Biochemist: A loop arginine stands out at this site, salt-bridged to a cluster of the binder's acidic side chains. It belongs to a zinc finger CGNR domain-containing protein from Actinomycetes, possibly just one domain of it, and our starting design is a 64-residue minibinder.

Target: MQFEHDNMVGVHLAVALVNLDSSGSWMPETLEQTLRAHQIRRPHVTGSTSEDIRAWSRLMRPVFEASSQAERCQNINALLADGAASVYLTTHDNLRPHLHFAPDAQDLQSRVKAVTAGGLAIFALQAEGERLGVCALGSCRTAFVDTSRNGRRAYCSPRCANTDAVRRHRDKRR

Starting binder: SSLEVIVRDADGHIVAEFQIESMEDSVVAEYALRQLLAKARAAGDEELARRAEEGIERIKEWRQ

Predicted structure:
């Protein structure tokens, strides 16, 4: 299976936001840093914008927690219903309806929703949805995307995989 | 720099139009073009499908 990395911006932002929320470090400043690190333009965070994006992050976590492709698609479709508003139909100058997107009409939370929902949707359309997960180590539960060739990671990191392997080996001795 | 992607049907009518000024714009535009591509394929409209694919490739090249 060939994995494309050039359209990962939305997926990486979604992972970063979901994990920022669960880390206990959610502040306007850390959010702004996260948005800037993921190439979001004009990431000027106000208090209400911060809370709107945090609420959005909580709607995204179920995509990573999904246990089936059907559940994942359902969760992504829910995000798209709210987040796809930046692409709209217009008859401007053409008199026929057509899809339109112009970048400067959107507030920050709308742009974040569109990028993350769009990125997750593209990822699922390329049949890569099972690469989205949460760490199988119960004490961790960090959301992640598996960019490895085989796409079969169950842990967010090799460290967590080793921790769980040591625990399971010890439990078998009992 | 910016990129403008316009997709026209066989009669020359615009069916999709995107202006891309950032990586975030490119994600949204790519998503919309992939939906157009899927609809074109389902309808058997090979020419529209090819044009949607060209738009996606222009976005991917622009990112590089």

Structural biologist: That arginine is the target's R41. Nearby, the binder's second strand pairs with the target strand from H98 to F101, and its first helix lies against the target helix carrying V115, G118 and I122. Every structure and binding effect here is computed by a model, not measured. Each candidate is compared with the incumbent, the best design so far.

Biochemist: Take A16P+E24I. Binder A16 grazes target H98 and L99, while E24 rests on target I40 and V115 and salt-bridges R41 and R111. Does this candidate retain, exceed or fall short of the incumbent's predicted binding?

Structural biologist: It falls far short in the prediction, with no reliable placement. Isoleucine cannot form salt bridges, and proline may distort the pairing strand. Either could be responsible.

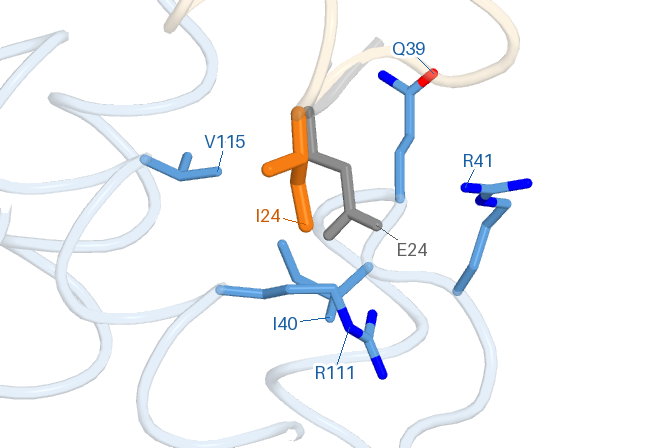
E24I laid onto the earlier design's pose near target I40, R41, R111 and V115, with the old side chain gray, the new one orange and target residues blue. Throughout, dashed lines are the polar contacts of just the one model drawn; the text counts only contacts that most of the models share.

Biochemist: In E30R+R34N, both original helix residues lean on target I122. Is the predicted effect on affinity positive, negative or null?

Structural biologist: Negative, and the docking becomes uncertain. Reversing one charge and shortening the other side chain may disturb how the helix covers I122.

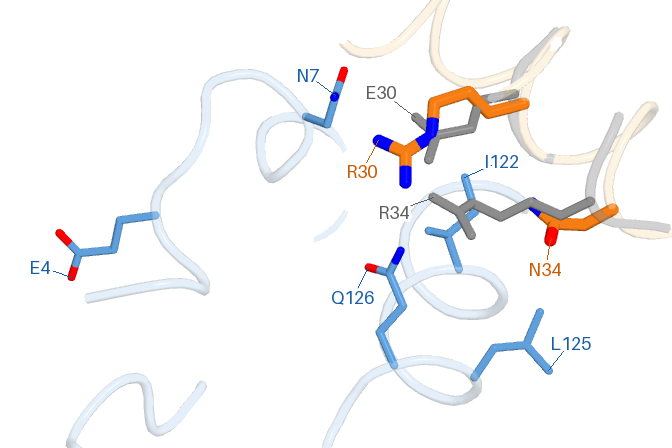
E30R+R34N near target N7, I122, L125 and Q126.

Biochemist: What happens to predicted binding with F18L+Q19P+Y31F? Binder F18 touches target F101, Q19 makes a backbone hydrogen bond to F101 and touches P103, and Y31 sits against target L80, G118, A121 and I122.

Structural biologist: It likely stays put, so the incumbent remains. L18 and F31 keep those contacts, but P19 only brushes F101, and binder I14 and E17 lose backbone bonds to target N94 and F101. Proline has no amide hydrogen, which probably frays the pairing. Gains and losses could be cancelling.

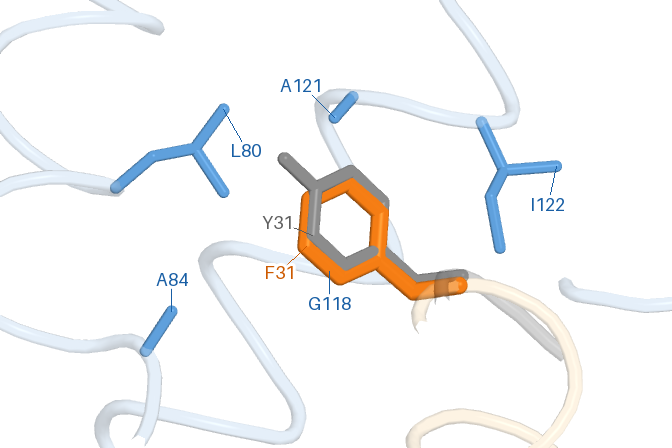
Y31F among target L80, G118, A121 and I122.

Biochemist: Is H13D+E24L predicted to bind better or worse than the incumbent? Binder H13 lies against target R96 and hydrogen-bonds to it, and E24 bridges target R41 and R111.

Structural biologist: Far worse, the model predicts, and it finds no convincing pose. A hydrophobic residue again replaces the acid at 24, which suggests that the charge matters, though H13D may contribute.

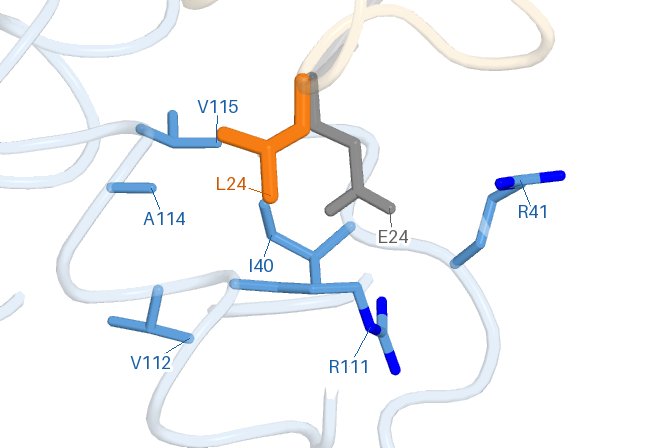
E24L laid onto the earlier design's pose near target I40, R41, R111 and V115.

Biochemist: Consider E17Q+F18W+D25N. Binder E17 hydrogen-bonds to target H98 and pairs with the backbone of L99 and F101. Binder F18 and D25 both touch target F101, and D25 salt-bridges R41. Does this raise, lower or preserve modelled binding?

Structural biologist: It lowers predicted binding sharply, leaving the orientation unresolved. The amides remove negative charge and tryptophan may crowd F101, but those effects cannot be separated.

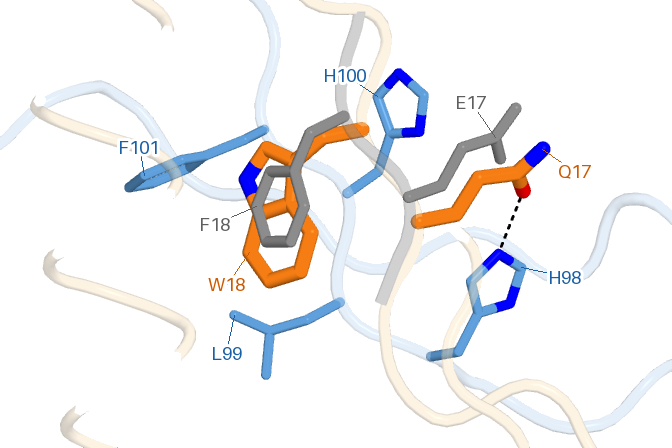
E17Q+F18W beside target H98, L99, H100 and F101.

Biochemist: E30A alone changes a binder glutamate that rests on target I122. Does it match, beat or trail the incumbent?

Structural biologist: It trails badly in the prediction, without a dependable pose. This isolates position 30. Alanine probably cannot reach across I122, though that modest contact hardly explains so large a loss.

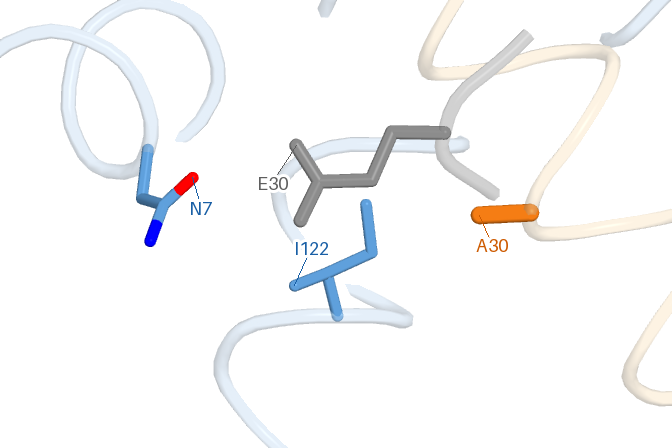
E30A near target N7 and I122.

Biochemist: Is the effect of E21P+E30D positive, negative or null? Binder E21 salt-bridges target R41 and touches P103, and E30 meets target I122.

Structural biologist: Strongly negative, as computed, with no settled complex. Aspartate keeps the charge at 30 but shortens the reach, while proline removes a partner for R41 and constrains the loop. Both are plausible causes.

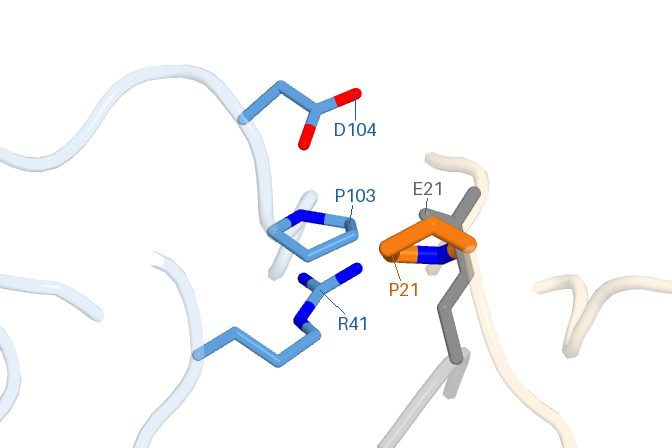
E21P laid onto the earlier design's pose near target R41, P103 and D104.

Biochemist: What becomes of computed binding with H13R+E30R? Binder H13 engages target R96, and E30 lies on target I122.

Structural biologist: It likely drops steeply, and the model cannot place the binder with confidence. R13 could repel target R96, and arginine at 30 has now appeared twice in weaker candidates, so length alone seems insufficient there.

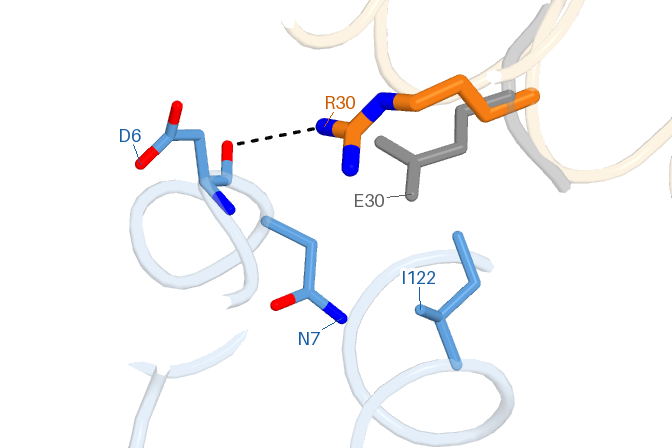
E30R near target D6, N7 and I122.

Biochemist: Binder V28, in the first helix, contacts target F101 and A114. Would V28P be expected to bind better or worse than the incumbent?

Structural biologist: Far better, by prediction, and it becomes the incumbent. P28 keeps the same partners. Binder F18 gains target L99 and H100, and binder R34 gains target L125, while Q19 loses target P103 and E24 loses target V115 and its salt bridge to R41. Proline usually strains a helix, but here it may reshape the early turns to seat the binder better. The contacts alone do not account for the size of the gain.

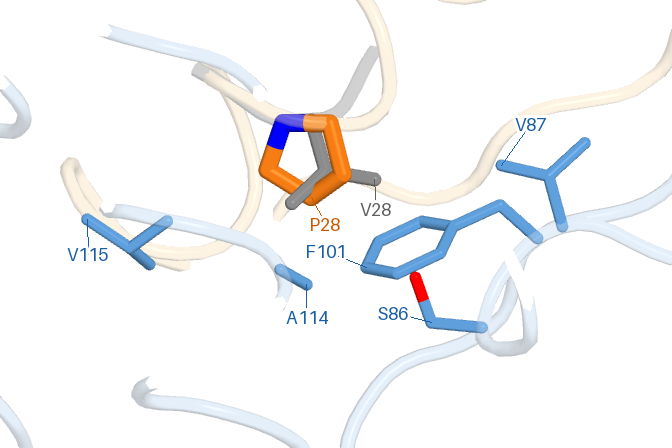
V28P among target V87, F101, A114 and V115.

Biochemist: Consider R34Y, where the binder's arginine now lies on target I122 and L125. Is it expected to raise, lower or preserve binding?

Structural biologist: It preserves predicted binding and is not carried forward. Tyrosine covers the same residues, perhaps because its ring does the job of arginine's aliphatic stem. Binder E24 gains packing against target R111 and V115, while binder R63 loses a salt bridge to target D6.

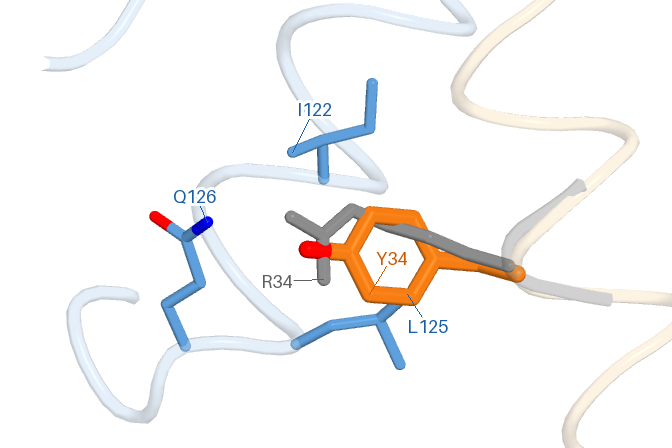
R34Y beside target I122, L125 and Q126.

Biochemist: In V15Q+F18L+Y31F, binder V15 pairs with the backbone of target L99, F18 touches target L99, H100 and F101, and Y31 sits against target L80, G118, A121 and I122. Does this retain, exceed or fall short of the incumbent's modelled binding?

Structural biologist: It is predicted to exceed it, and all three mutations join the incumbent. Q15 keeps the backbone bond, L18 touches only F101, and F31 adds target L125. Dropping the hydroxyl may suit that nonpolar patch, but F18L and Y31F brought no net gain earlier alongside Q19P, so no single mutation earns the credit.

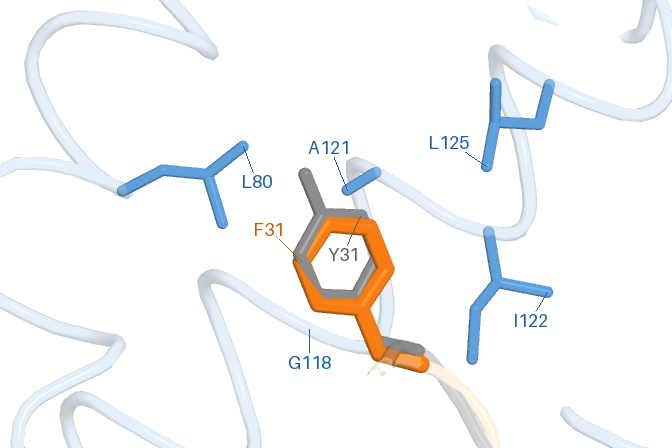
Y31F among target L80, G118, A121, I122 and L125.

Biochemist: Is the effect of R34Y+R63I positive, negative or null? Binder R34 currently touches target I122, and R63, in the second helix, touches target N7.

Structural biologist: Positive in the model, making this the incumbent. Y34 covers I122 and L125 and hydrogen-bonds to target Q126, while I63 stays on N7. Binder V27 gains target V9 and E24 packs against target R111, though P28 leaves target A114. R34Y alone was neutral before, so the gain may depend on R63I or on the changed background.

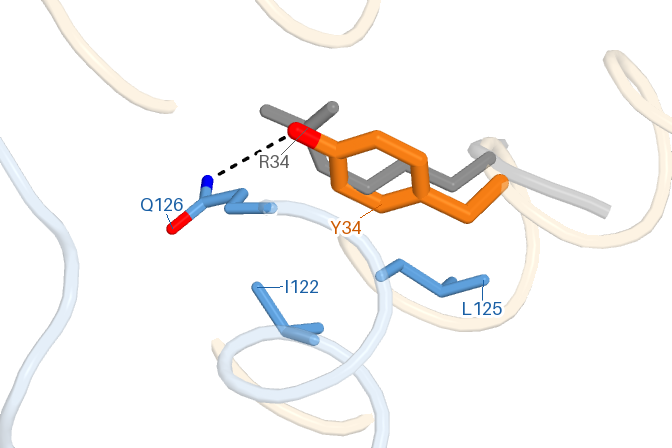
R34Y near target I122, L125 and Q126.

Biochemist: What happens with Y34V, given that the binder's tyrosine spans target I122 and L125 and bonds to Q126?

Structural biologist: Predicted binding stays put, and we keep tyrosine. Valine only skims I122 and L125 and makes no hydrogen bond, so the ring and its bond to Q126 appear dispensable.

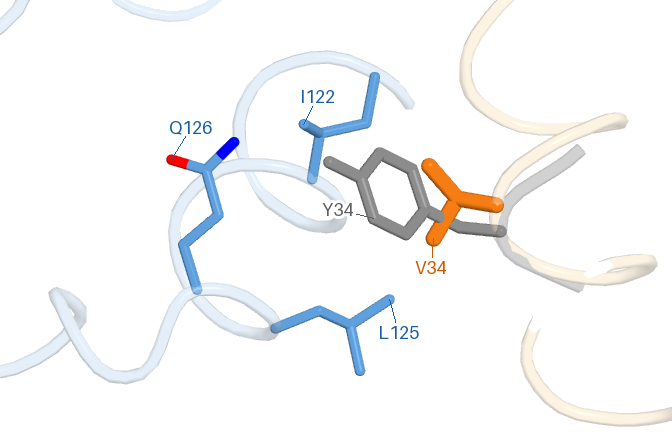
Y34V beside target I122, L125 and Q126.

Biochemist: Is E21R+E30M+L36V predicted to bind better or worse? Binder E21 bridges target R41 and touches P103, E30 now hydrogen-bonds to target N7 besides touching I122, and L36 grazes target L99.

Structural biologist: Worse than the incumbent, as modelled. R21 keeps P103 but loses the salt bridge, M30 touches N7 and I122 without the hydrogen bond, and V36 still grazes L99. Binder E24 picks up a bridge to R41, while V27 loses target V9. The missing polar interactions and a positive charge beside R41 are the likely costs.

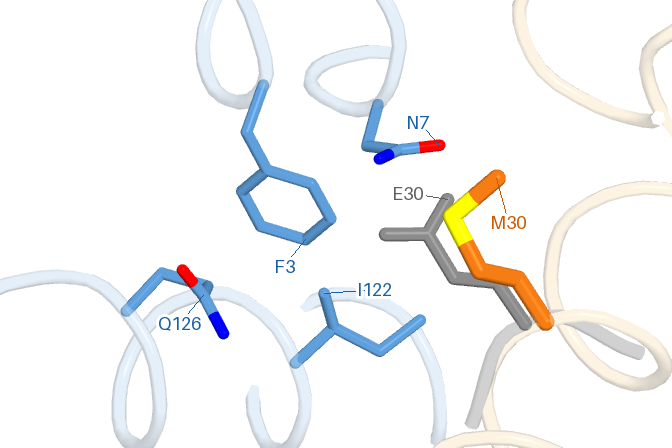
E30M near target N7, I122 and Q126.

Biochemist: Consider Q15A, at a binder position that pairs with the backbone of target L99. Does it raise, lower or preserve computed binding?

Structural biologist: It preserves it in the prediction, and Q15 stays. Alanine makes the same backbone bond, although binder E17 loses its hydrogen bond to target H98. Valine, glutamine and alanine all pair here, so the main chain seems to do the work.

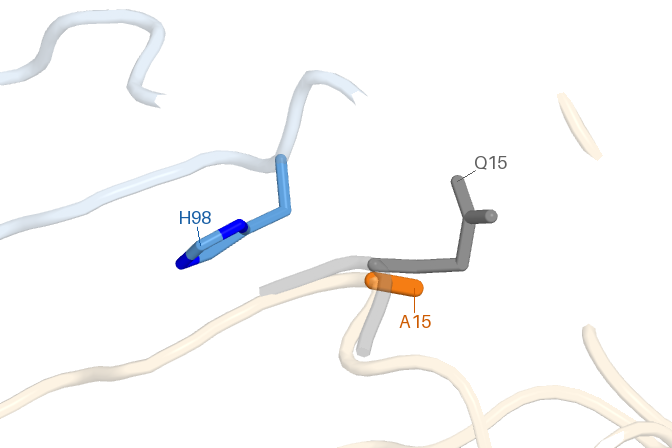
Q15A next to target H98.

Biochemist: In S22Q+L36V, binder S22 nestles against target R41 and hydrogen-bonds to it, while L36 only brushes target L99. Does the candidate equal, surpass or trail the incumbent?

Structural biologist: It is predicted to trail by a wide margin, with no trustworthy pose. Glutamine may be too long for the spot beside R41. However, L36V has now featured in two weaker candidates and could disturb the binder's own packing.

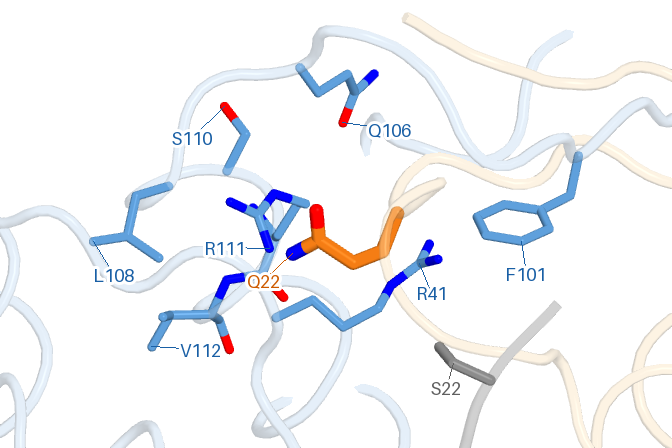
S22Q laid onto the earlier design's pose near target R41, F101, S110 and R111.

Biochemist: Is the effect of I14V+F31Y+A32S positive, negative or null? Binder I14 touches target H98, F31 sits against target L80, G118, A121 and I122, and A32 meets target V87.

Structural biologist: Null, as computed, so nothing is adopted. Each replacement keeps its partners. Binder P28 regains target A114, and E17 loses its bond to target H98. These conservative changes seem to fit, and position 31 apparently accepts either ring.

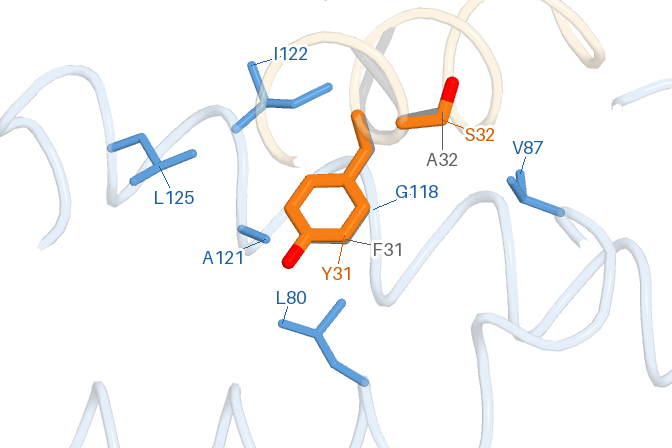
F31Y+A32S among target L80, V87, G118, A121 and I122.

Biochemist: What happens to predicted binding with V27F+L36M? Binder V27 rests on target V9, V115 and G118, and L36 has slight contact with target L99.

Structural biologist: It likely goes down. F27 additionally reaches target N7, G10 and G119, M36 remains marginal, and P28 regains target A114. But binder D25 loses its bridge to target R41, E24 its packing on target R111, and E30 its contact with target I122. The bulky ring may wedge the helix out of position, although L36M cannot be excluded.

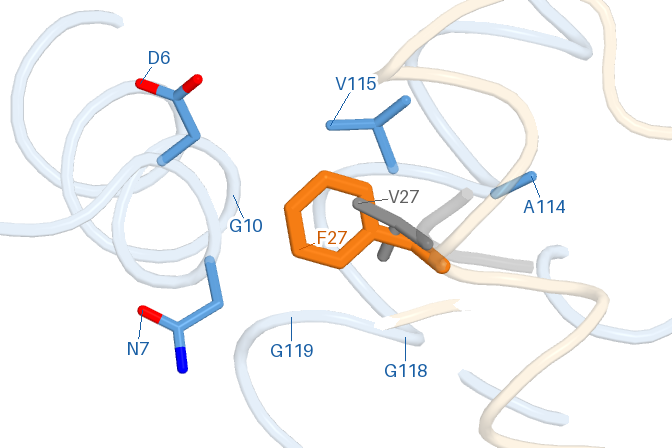
V27F among target N7, G10, V115, G118 and G119.

Biochemist: Would S26I+A29G+Y34K be expected to bind better or worse? Binder S26 hydrogen-bonds to target N7, A29 grazes target F101, and Y34 covers target I122 and L125 and bonds to Q126.

Structural biologist: Far worse, in the prediction. I26 and G29 make no lasting target contact, and K34 only skims the tyrosine's partners. Binder V27 and I63 lose target V9 and N7, despite new packing by binder I20, E24 and P28. Since valine was tolerated at 34, I suspect the lost bond to N7 or glycine loosening the helix, though lysine may also hurt.

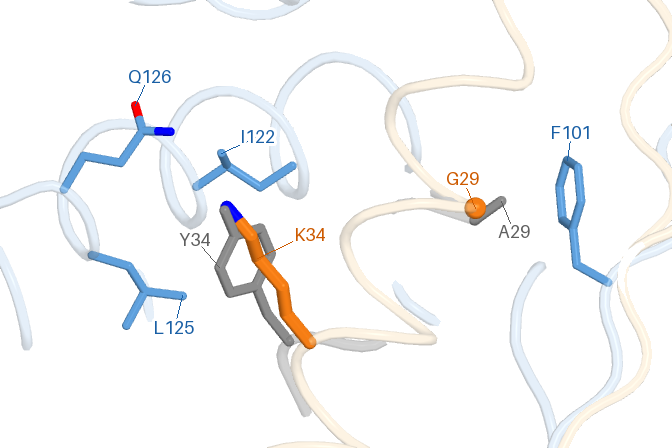
Y34K+A29G near target F101, I122, L125 and Q126.

Biochemist: Which design comes out best overall?

Structural biologist: The one carrying V15Q+F18L+V28P+Y31F+R34Y+R63I. Its modelled interface is confident, and it is predicted to bind far better than the start.

Final binder: SSLEVIVRDADGHIQAELQIESMEDSVPAEFALYQLLAKARAAGDEELARRAEEGIERIKEWIQ

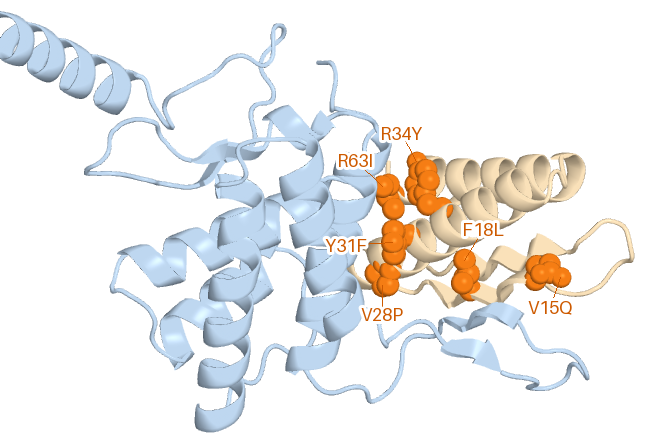
The whole final complex, with the target pale blue, the binder pale orange and side chains that differ from the start as orange spheres.

Biochemist: So what does this target want from a binder?

Structural biologist: The predictions favor a strand whose backbone at 15, 17 and 19 pairs with target L99 and F101, with latitude in the side chain at 15. They favor acidic E21, E24 and D25 facing target R41 and R111, with a small serine at 22, and H13 against target R96. Along the helix, they favor a compact residue at 27, proline at 28 against target F101, and an aromatic ring at 31 over target G118, A121 and I122. Binder S26 and E30 bond to target N7, and E30 also covers I122. Position 34 accepts arginine, tyrosine or valine.

The clearest single-mutation evidence is for having proline at 28 and keeping glutamate at 30. More tentatively, since these changes came in combinations, the predictions argue against removing the acids near R41, putting proline in the pairing strand, adding bulk at 22, 26 or 27, placing glycine at 29 or replacing L36.